# Interface mutations in a minibinder for a tail fiber assembly protein

The target is a tail fiber assembly protein from *Morganella*.

Target sequence: MKAYNKKTLSVDFDLQTLDKNIHIEVSDELIDELLIRQQSGESLVSDSNDNLIFVQWTTDKYKTWSAKDNDFVYVENYRELAQADAEIQKQALMSEASDAIAPLQDAVDLDMATPEEESALKEWKKYRVLLNRVDTSPGVGVVWPTRPASSAR

Starting binder: SRLERRVERLIIRRFKRRIEEEGGRFDEDNPASVEIVRNLRQSFRSYGIDLQLVSAEDIFDAIDEVLQ

This is the structural model for those sequences.
Amino acid sequence: MKAYNKKTLSVDFDLQTLDKNIHIEVSDELIDELLIRQQSGESLVSDSNDNLIFVQWTTDKYKTWSAKDNDFVYVENYRELAQADAEIQKQALMSEASDAIAPLQDAVDLDMATPEEESALKEWKKYRVLLNRVDTSPGVGVVWPTRPASSAR
Amino acid sequence: SRLERRVERLIIRRFKRRIEEEGGRFDEDNPASVEIVRNLRQSFRSYGIDLQLVSAEDIFDAIDEVLQ
Repeated sequence: MKAYNKKTLSVDFDLQTLDKNIHIEVSDELIDELLIRQQSGESLVSDSNDNLIFVQWTTDKYKTWSAKDNDFVYVENYRELAQADAEIQKQALMSEASDAIAPLQDAVDLDMATPEEESALKEWKKYRVLLNRVDTSPGVGVVWPTRPASSAR
Repeated sequence: SRLERRVERLIIRRFKRRIEEEGGRFDEDNPASVEIVRNLRQSFRSYGIDLQLVSAEDIFDAIDEVLQ
């Protein structure tokens, strides 16, 4: 059996039994429709009466669907999620900065750097110093240092 | 982009750590298990990947398997 899972907002396949507190049975036709509609950003959800509907998913990454409220609501503990997202962003930006610095530093070390490469190296190193000092605890409120202009790549 | 790929890898690693903390198995009666699945779907929608046709159990298994 195939069913929409009201807890996970997804389709469960190969069910032996349905739990009506969790599941709403779905047809193959509805699954085919979901395949099409998800390409335009729509998702399958349930309303407060256990009707399955398609909604345009929210652009707010800290909101999810609530069948009880028949609307998007903030996820529980979104502060912690936003802090985790900021930590991921910091790690990604640090890695990007290090990758930009490495060839510029090589050029300087080999006395092959152009004036543009020397300037870019200083800008990326200053950026990386500031970035390393960023406190991610504010989550959404983190103020990021400005990324340097595109490197000499 | 390279930045997007770096973020993507870190997102997957964080979810794998969260899954391991919850015992490696989806449990629909554990709010943390449910939250992992819902957050993972939200994180991947920006990349055009909608995971509604993948069960929560299969998500847990796939994340654990991919990073081994």

All structures and binding effects described here are computed estimates that await experimental confirmation.

## 1. Q52I

Binder loop residue Q52 lies against target S43 and L44 and hydrogen-bonds to the backbones of L9, V11 and L44. In predicted binding, Q52I makes the mutant superior to the starting design.

Isoleucine keeps the backbone-to-backbone bond with target V11 and rests against S10, L34 and L44, suggesting that this site rewards nonpolar packing. Binder D50 also gains a hydrogen bond to target Q38, and binder L53 reaches target F13. This mutant becomes the working design.

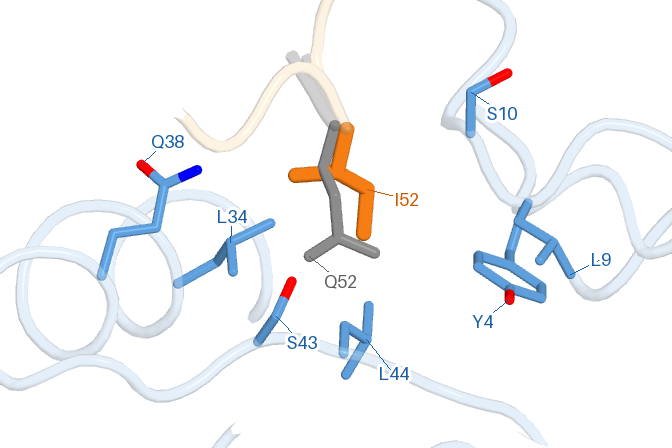
Q52I near target S10, L34 and L44, with the old side chain gray, the new one orange and target residues blue. In every panel, a dashed line is a polar contact in that particular model; the text goes by what most predictions agree on, which may be fewer bonds.

## 2. F26L and V54E

These mutations replace binder loop residues F26, which rests on target T8, and V54, which grazes S10. Predicted binding drops sharply.

The mutant cannot be placed reliably on the target. Losing the aromatic ring or adding a charge could be responsible, but their effects cannot be separated.

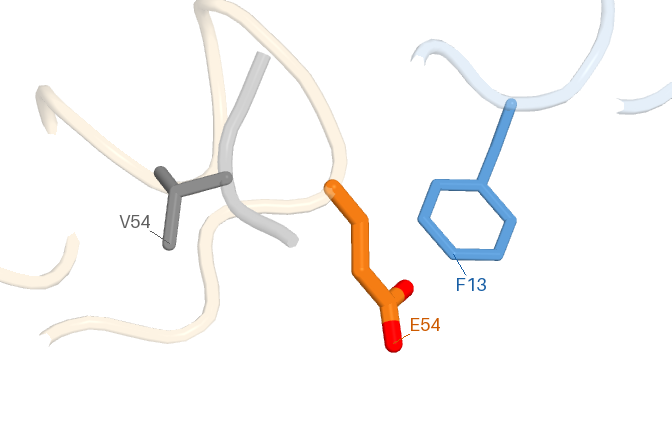
V54E shown with target F13.

## 3. D29R and N39K

Binder loop residue D29 brushes target K7, while N39 in helix 2 skims target N77 and L81. With D29R and N39K, the modelled grip loosens.

R29 finds no stable partner, K39 only grazes target N77, and binder L53 loses target F13. Added positive charge may be unfavorable, particularly near target K7.

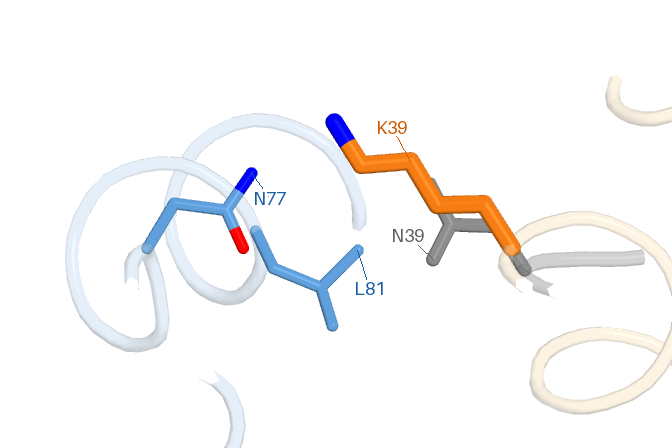
N39K beside target N77 and L81.

## 4. R14F and Q42W

Binder R14, in helix 1, contacts target A84 and I88 and forms a salt bridge with D85; binder Q42, in helix 2, contacts target K61 and bonds to its backbone. The computed effect of R14F with Q42W is reduced engagement.

F14 makes only marginal contact, whereas W42 settles against target V45, T64, W65 and F72. The binder shifts, and its L3 leaves target A92 and L93. The new packing may come at the expense of helix 1.

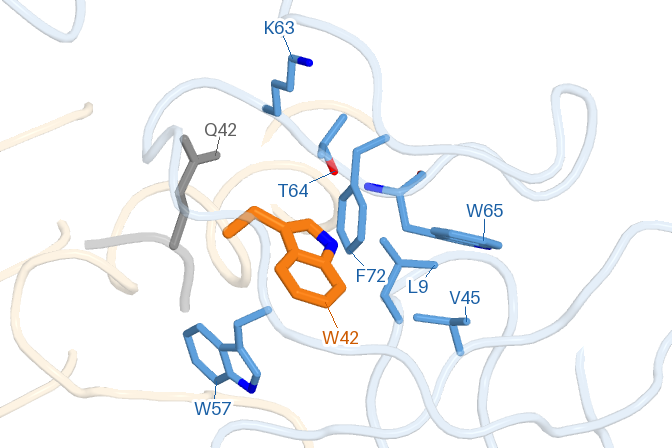
Q42W among target V45, T64, W65 and F72.

## 5. R38Y

In binder helix 2, R38 hydrogen-bonds to the backbone of target K7 and leans on L9. R38Y pushes predicted binding downward.

Tyrosine contacts target L9, T64 and V75 and bonds to T64, but the K7 bond disappears, as does packing on target K61 and F13 elsewhere. A rigid ring may substitute poorly for a long, flexible hydrogen-bond donor.

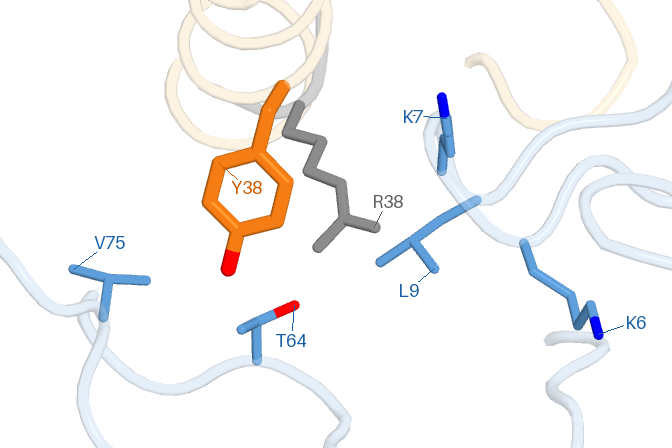
R38Y with target K7, L9, T64 and V75.

## 6. D50S

Binder loop residue D50 hydrogen-bonds to target Q38 and S43. D50S is expected to make the binder far inferior to the working design.

No dependable bound arrangement emerges. Serine is shorter and uncharged, and plausibly cannot bridge the partners that the carboxylate reaches.

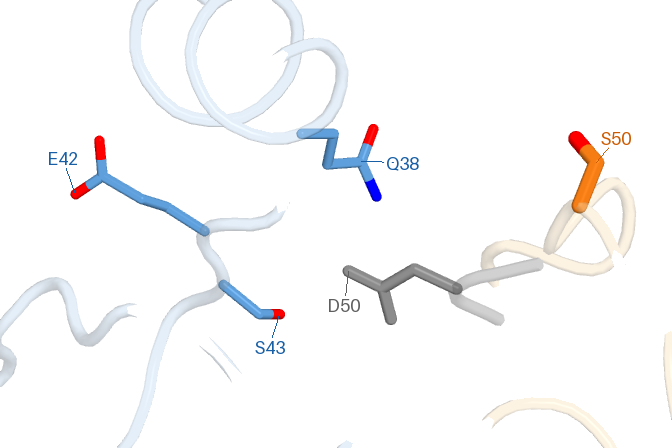
D50S overlaid on the earlier design's pose, with target Q38, E42 and S43.

## 7. I52L

Binder I52 sits against target S10, L34 and L44 and pairs with the V11 backbone. Given I52L, predicted binding stays about level.

Leucine preserves these contacts and adds packing on target Y4 and V11, while contacts with target D85, K61 and L35 lapse elsewhere. The site appears to accept either aliphatic shape, and the working design retains isoleucine.

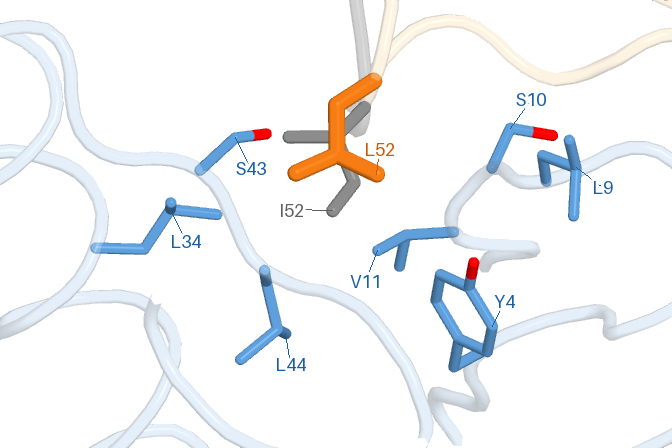
I52L among target Y4, S10, V11, L34 and L44.

## 8. S55P and A56N

Binder loop residue S55 lightly touches target V11 and D12, and A56 in helix 3 just reaches target T8. S55P and A56N together tighten the predicted grip.

P55 meets target F13, N56 hydrogen-bonds to target T8 and S10, and binder L3 gains target R147. Proline may stiffen the entry to the helix while asparagine anchors it, although neither mutation is tested alone. Both join the working design.

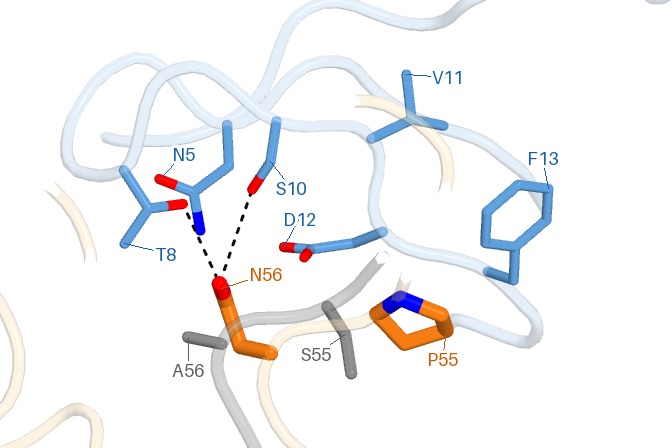
S55P and A56N with target T8, S10, D12 and F13.

## 9. R6K and R41W

Binder R6, in helix 1, hydrogen-bonds to target S95 and forms a salt bridge with D99; R41, in helix 2, rests on target S10. Computed engagement with R6K and R41W is greatly reduced.

The modelled complex is too uncertain to assign contacts. Lysine may fail to reproduce arginine's bonding geometry, or tryptophan may crowd the target strand.

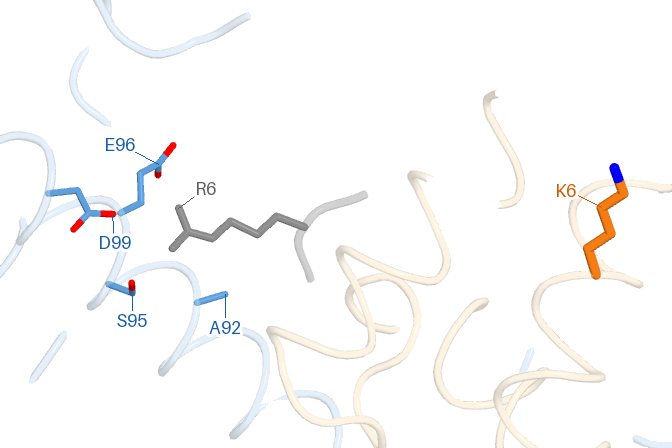
R6K superimposed on the earlier design's pose, with target S95, E96 and D99.

## 10. R14Y

In the working design, binder R14 now lies against target I88. R14Y sends predicted binding steeply downward.

Tyrosine holds no consistent contact, and binder L3, F26 and V34 lose target R147, T8 and K7, respectively. These scattered losses suggest altered seating, which the local chemistry does not explain.

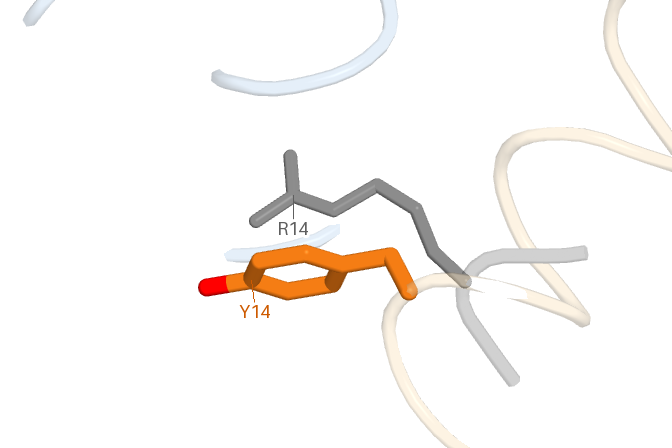
R14Y with the old binder laid onto the new pose and no target residue near enough to draw.

## 11. F26Q and R38Q

Binder F26 covers target T8, while binder R38 contacts target T8 and L9 and bonds to the K7 and W65 backbones. In modelled binding, F26Q with R38Q leaves the mutant far behind the working design.

Q26 disengages, and Q38 keeps only the T8 contact. Binder D50 and N56 also lose their bonds to target Q38 and T8. Glutamine probably lacks arginine's reach, though the missing ring may matter too.

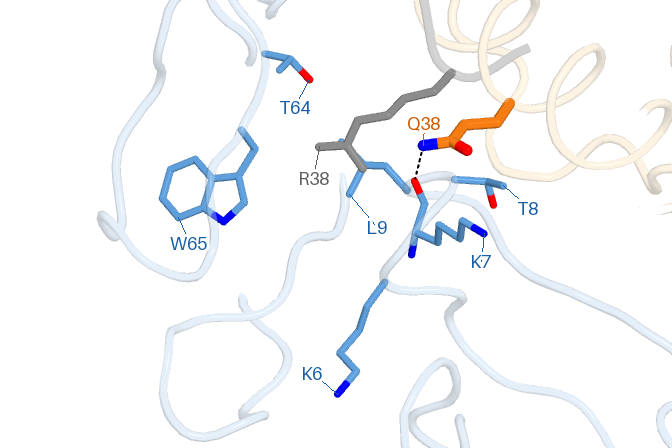
R38Q with target K7, T8, L9 and W65.

## 12. Q42F and L53D

Binder Q42 now hydrogen-bonds to target W57 and the K63 backbone, and binder loop residue L53 nestles among target V11, I31, L34 and L35. With Q42F and L53D, expected binding falls markedly.

F42 contacts target Y62, T64 and V75, while D53 retains only target L35. A carboxylate in this hydrophobic patch is probably costly, but losing the Q42 hydrogen bonds could also contribute.

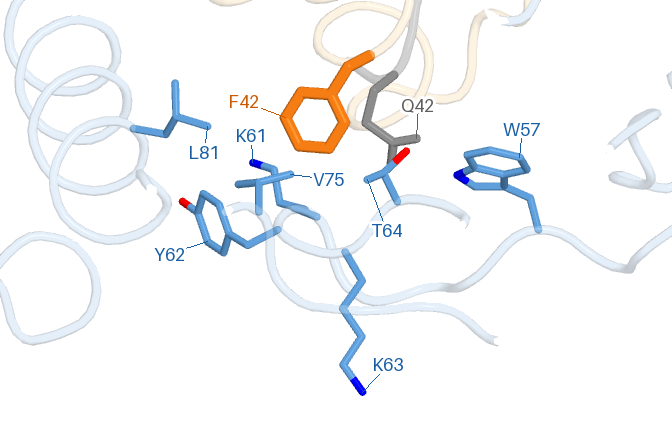
Q42F near target W57, Y62, K63, T64 and V75.

## 13. R6E and R14E

Binder R6 engages target S95 and D99, and binder R14 contacts target I88. Reversing both charges with R6E and R14E greatly loosens the predicted grip.

Neither glutamate keeps a steady partner, and binder L3 loses target L93 and R147, although some contacts form elsewhere. Repulsion from target D85, E96 and D99 is a plausible cause.

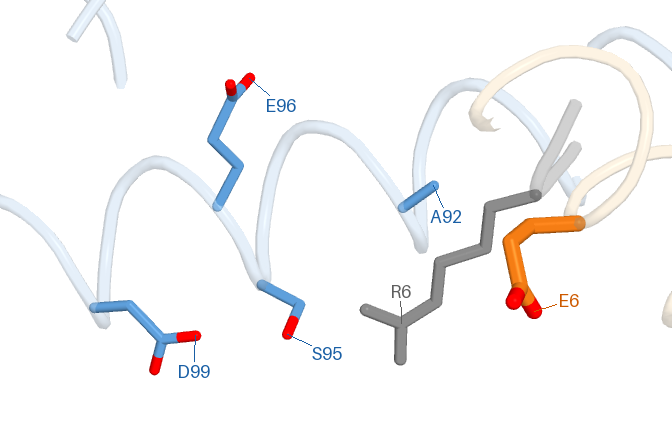
R6E shown with target A92, S95, E96 and D99.

## 14. N56Q

Binder N56 hydrogen-bonds to target T8 and S10. The predicted effect of N56Q is much weaker engagement than in the working design.

Glutamine merely brushes T8, and binder F26 also loses that target residue. Since the amide is preserved, the extra methylene probably carries it out of bonding position.

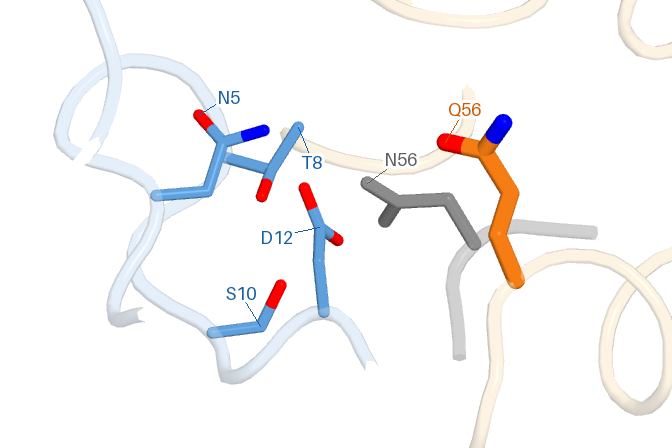
N56Q beside target N5, T8, S10 and D12.

## 15. Y47E

Binder Y47, in helix 2, makes glancing contact with target K61. Y47E moves computed binding downward.

Glutamate forms no lasting pair with the lysine. Binder R18 gains a salt bridge with target E80, but binder L3 and F26 lose contacts, suggesting that a nearby opposite charge is not enough to secure a benefit.

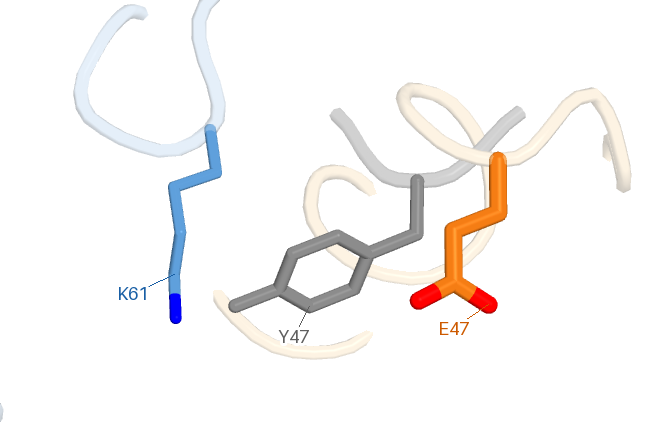
Y47E shown with target K61.

## 16. R14Y and N39Q

Binder R14 rests on target I88, while binder N39 has no regular partner. Together, R14Y and N39Q are predicted to make the binder superior to the working design.

Y14 lies across target A84 and I88, and Q39 grazes target L81. Binder R6 and D50 add hydrogen bonds to target S95 and Q38, while binder P55 leaves target F13. Because R14Y alone fares badly, N39Q accounts for the difference when tyrosine is present, though its light contact does not explain why. Both mutations are kept.

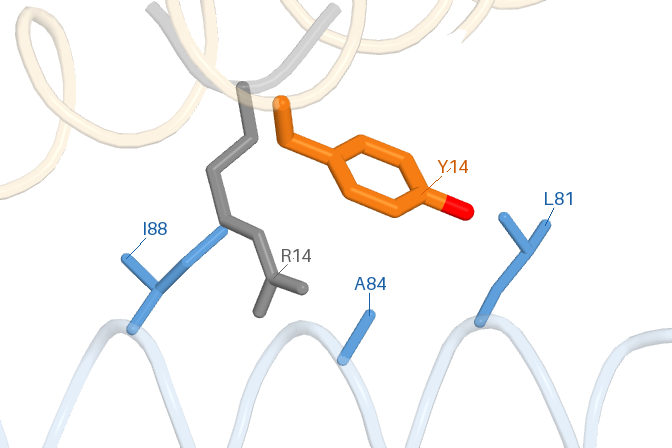
R14Y with target L81, A84 and I88.

## What the predictions favor

The best design carries R14Y, N39Q, Q52I, S55P and A56N. It has a confidently modelled interface and is predicted to bind far better than the starting binder.

Final binder: SRLERRVERLIIRYFKRRIEEEGGRFDEDNPASVEIVRQLRQSFRSYGIDLILVPNEDIFDAIDEVLQ

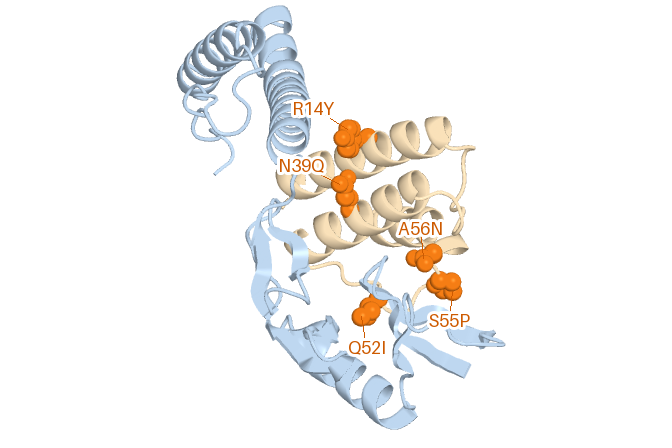
The whole final complex, with the target pale blue, the binder pale orange and side chains that differ from the start as orange spheres.

The predictions favor a binder loop that combines nonpolar packing with precisely placed polar groups. Isoleucine or leucine at 52 suits target L34 and L44, while leucine at 53 covers target V11, F13, I31, L34 and L35. On either side, aspartate at 50 bonds to target Q38 and S43, and asparagine at 56, introduced with proline at 55, bonds to target T8 and S10. Shortening the former to serine or lengthening the latter to glutamine is strongly disfavored.

Along binder helix 1, L3, L10 and I11 provide hydrophobic contact around target I88, A92 and L93, and arginine at 6 pairs with target D99. Tyrosine at 14 is favored only alongside glutamine at 39. Arginine at 38 reaches the target backbone, while binder F26, V34 and R41 line the target stretch from K7 to S10.

The predictions discourage new acidic residues at binder positions 6, 14, 47, 53 and 54, and large aromatics at 41 and 42. Apart from position 47, these warnings rest on paired mutations, so the cost at each position remains uncertain.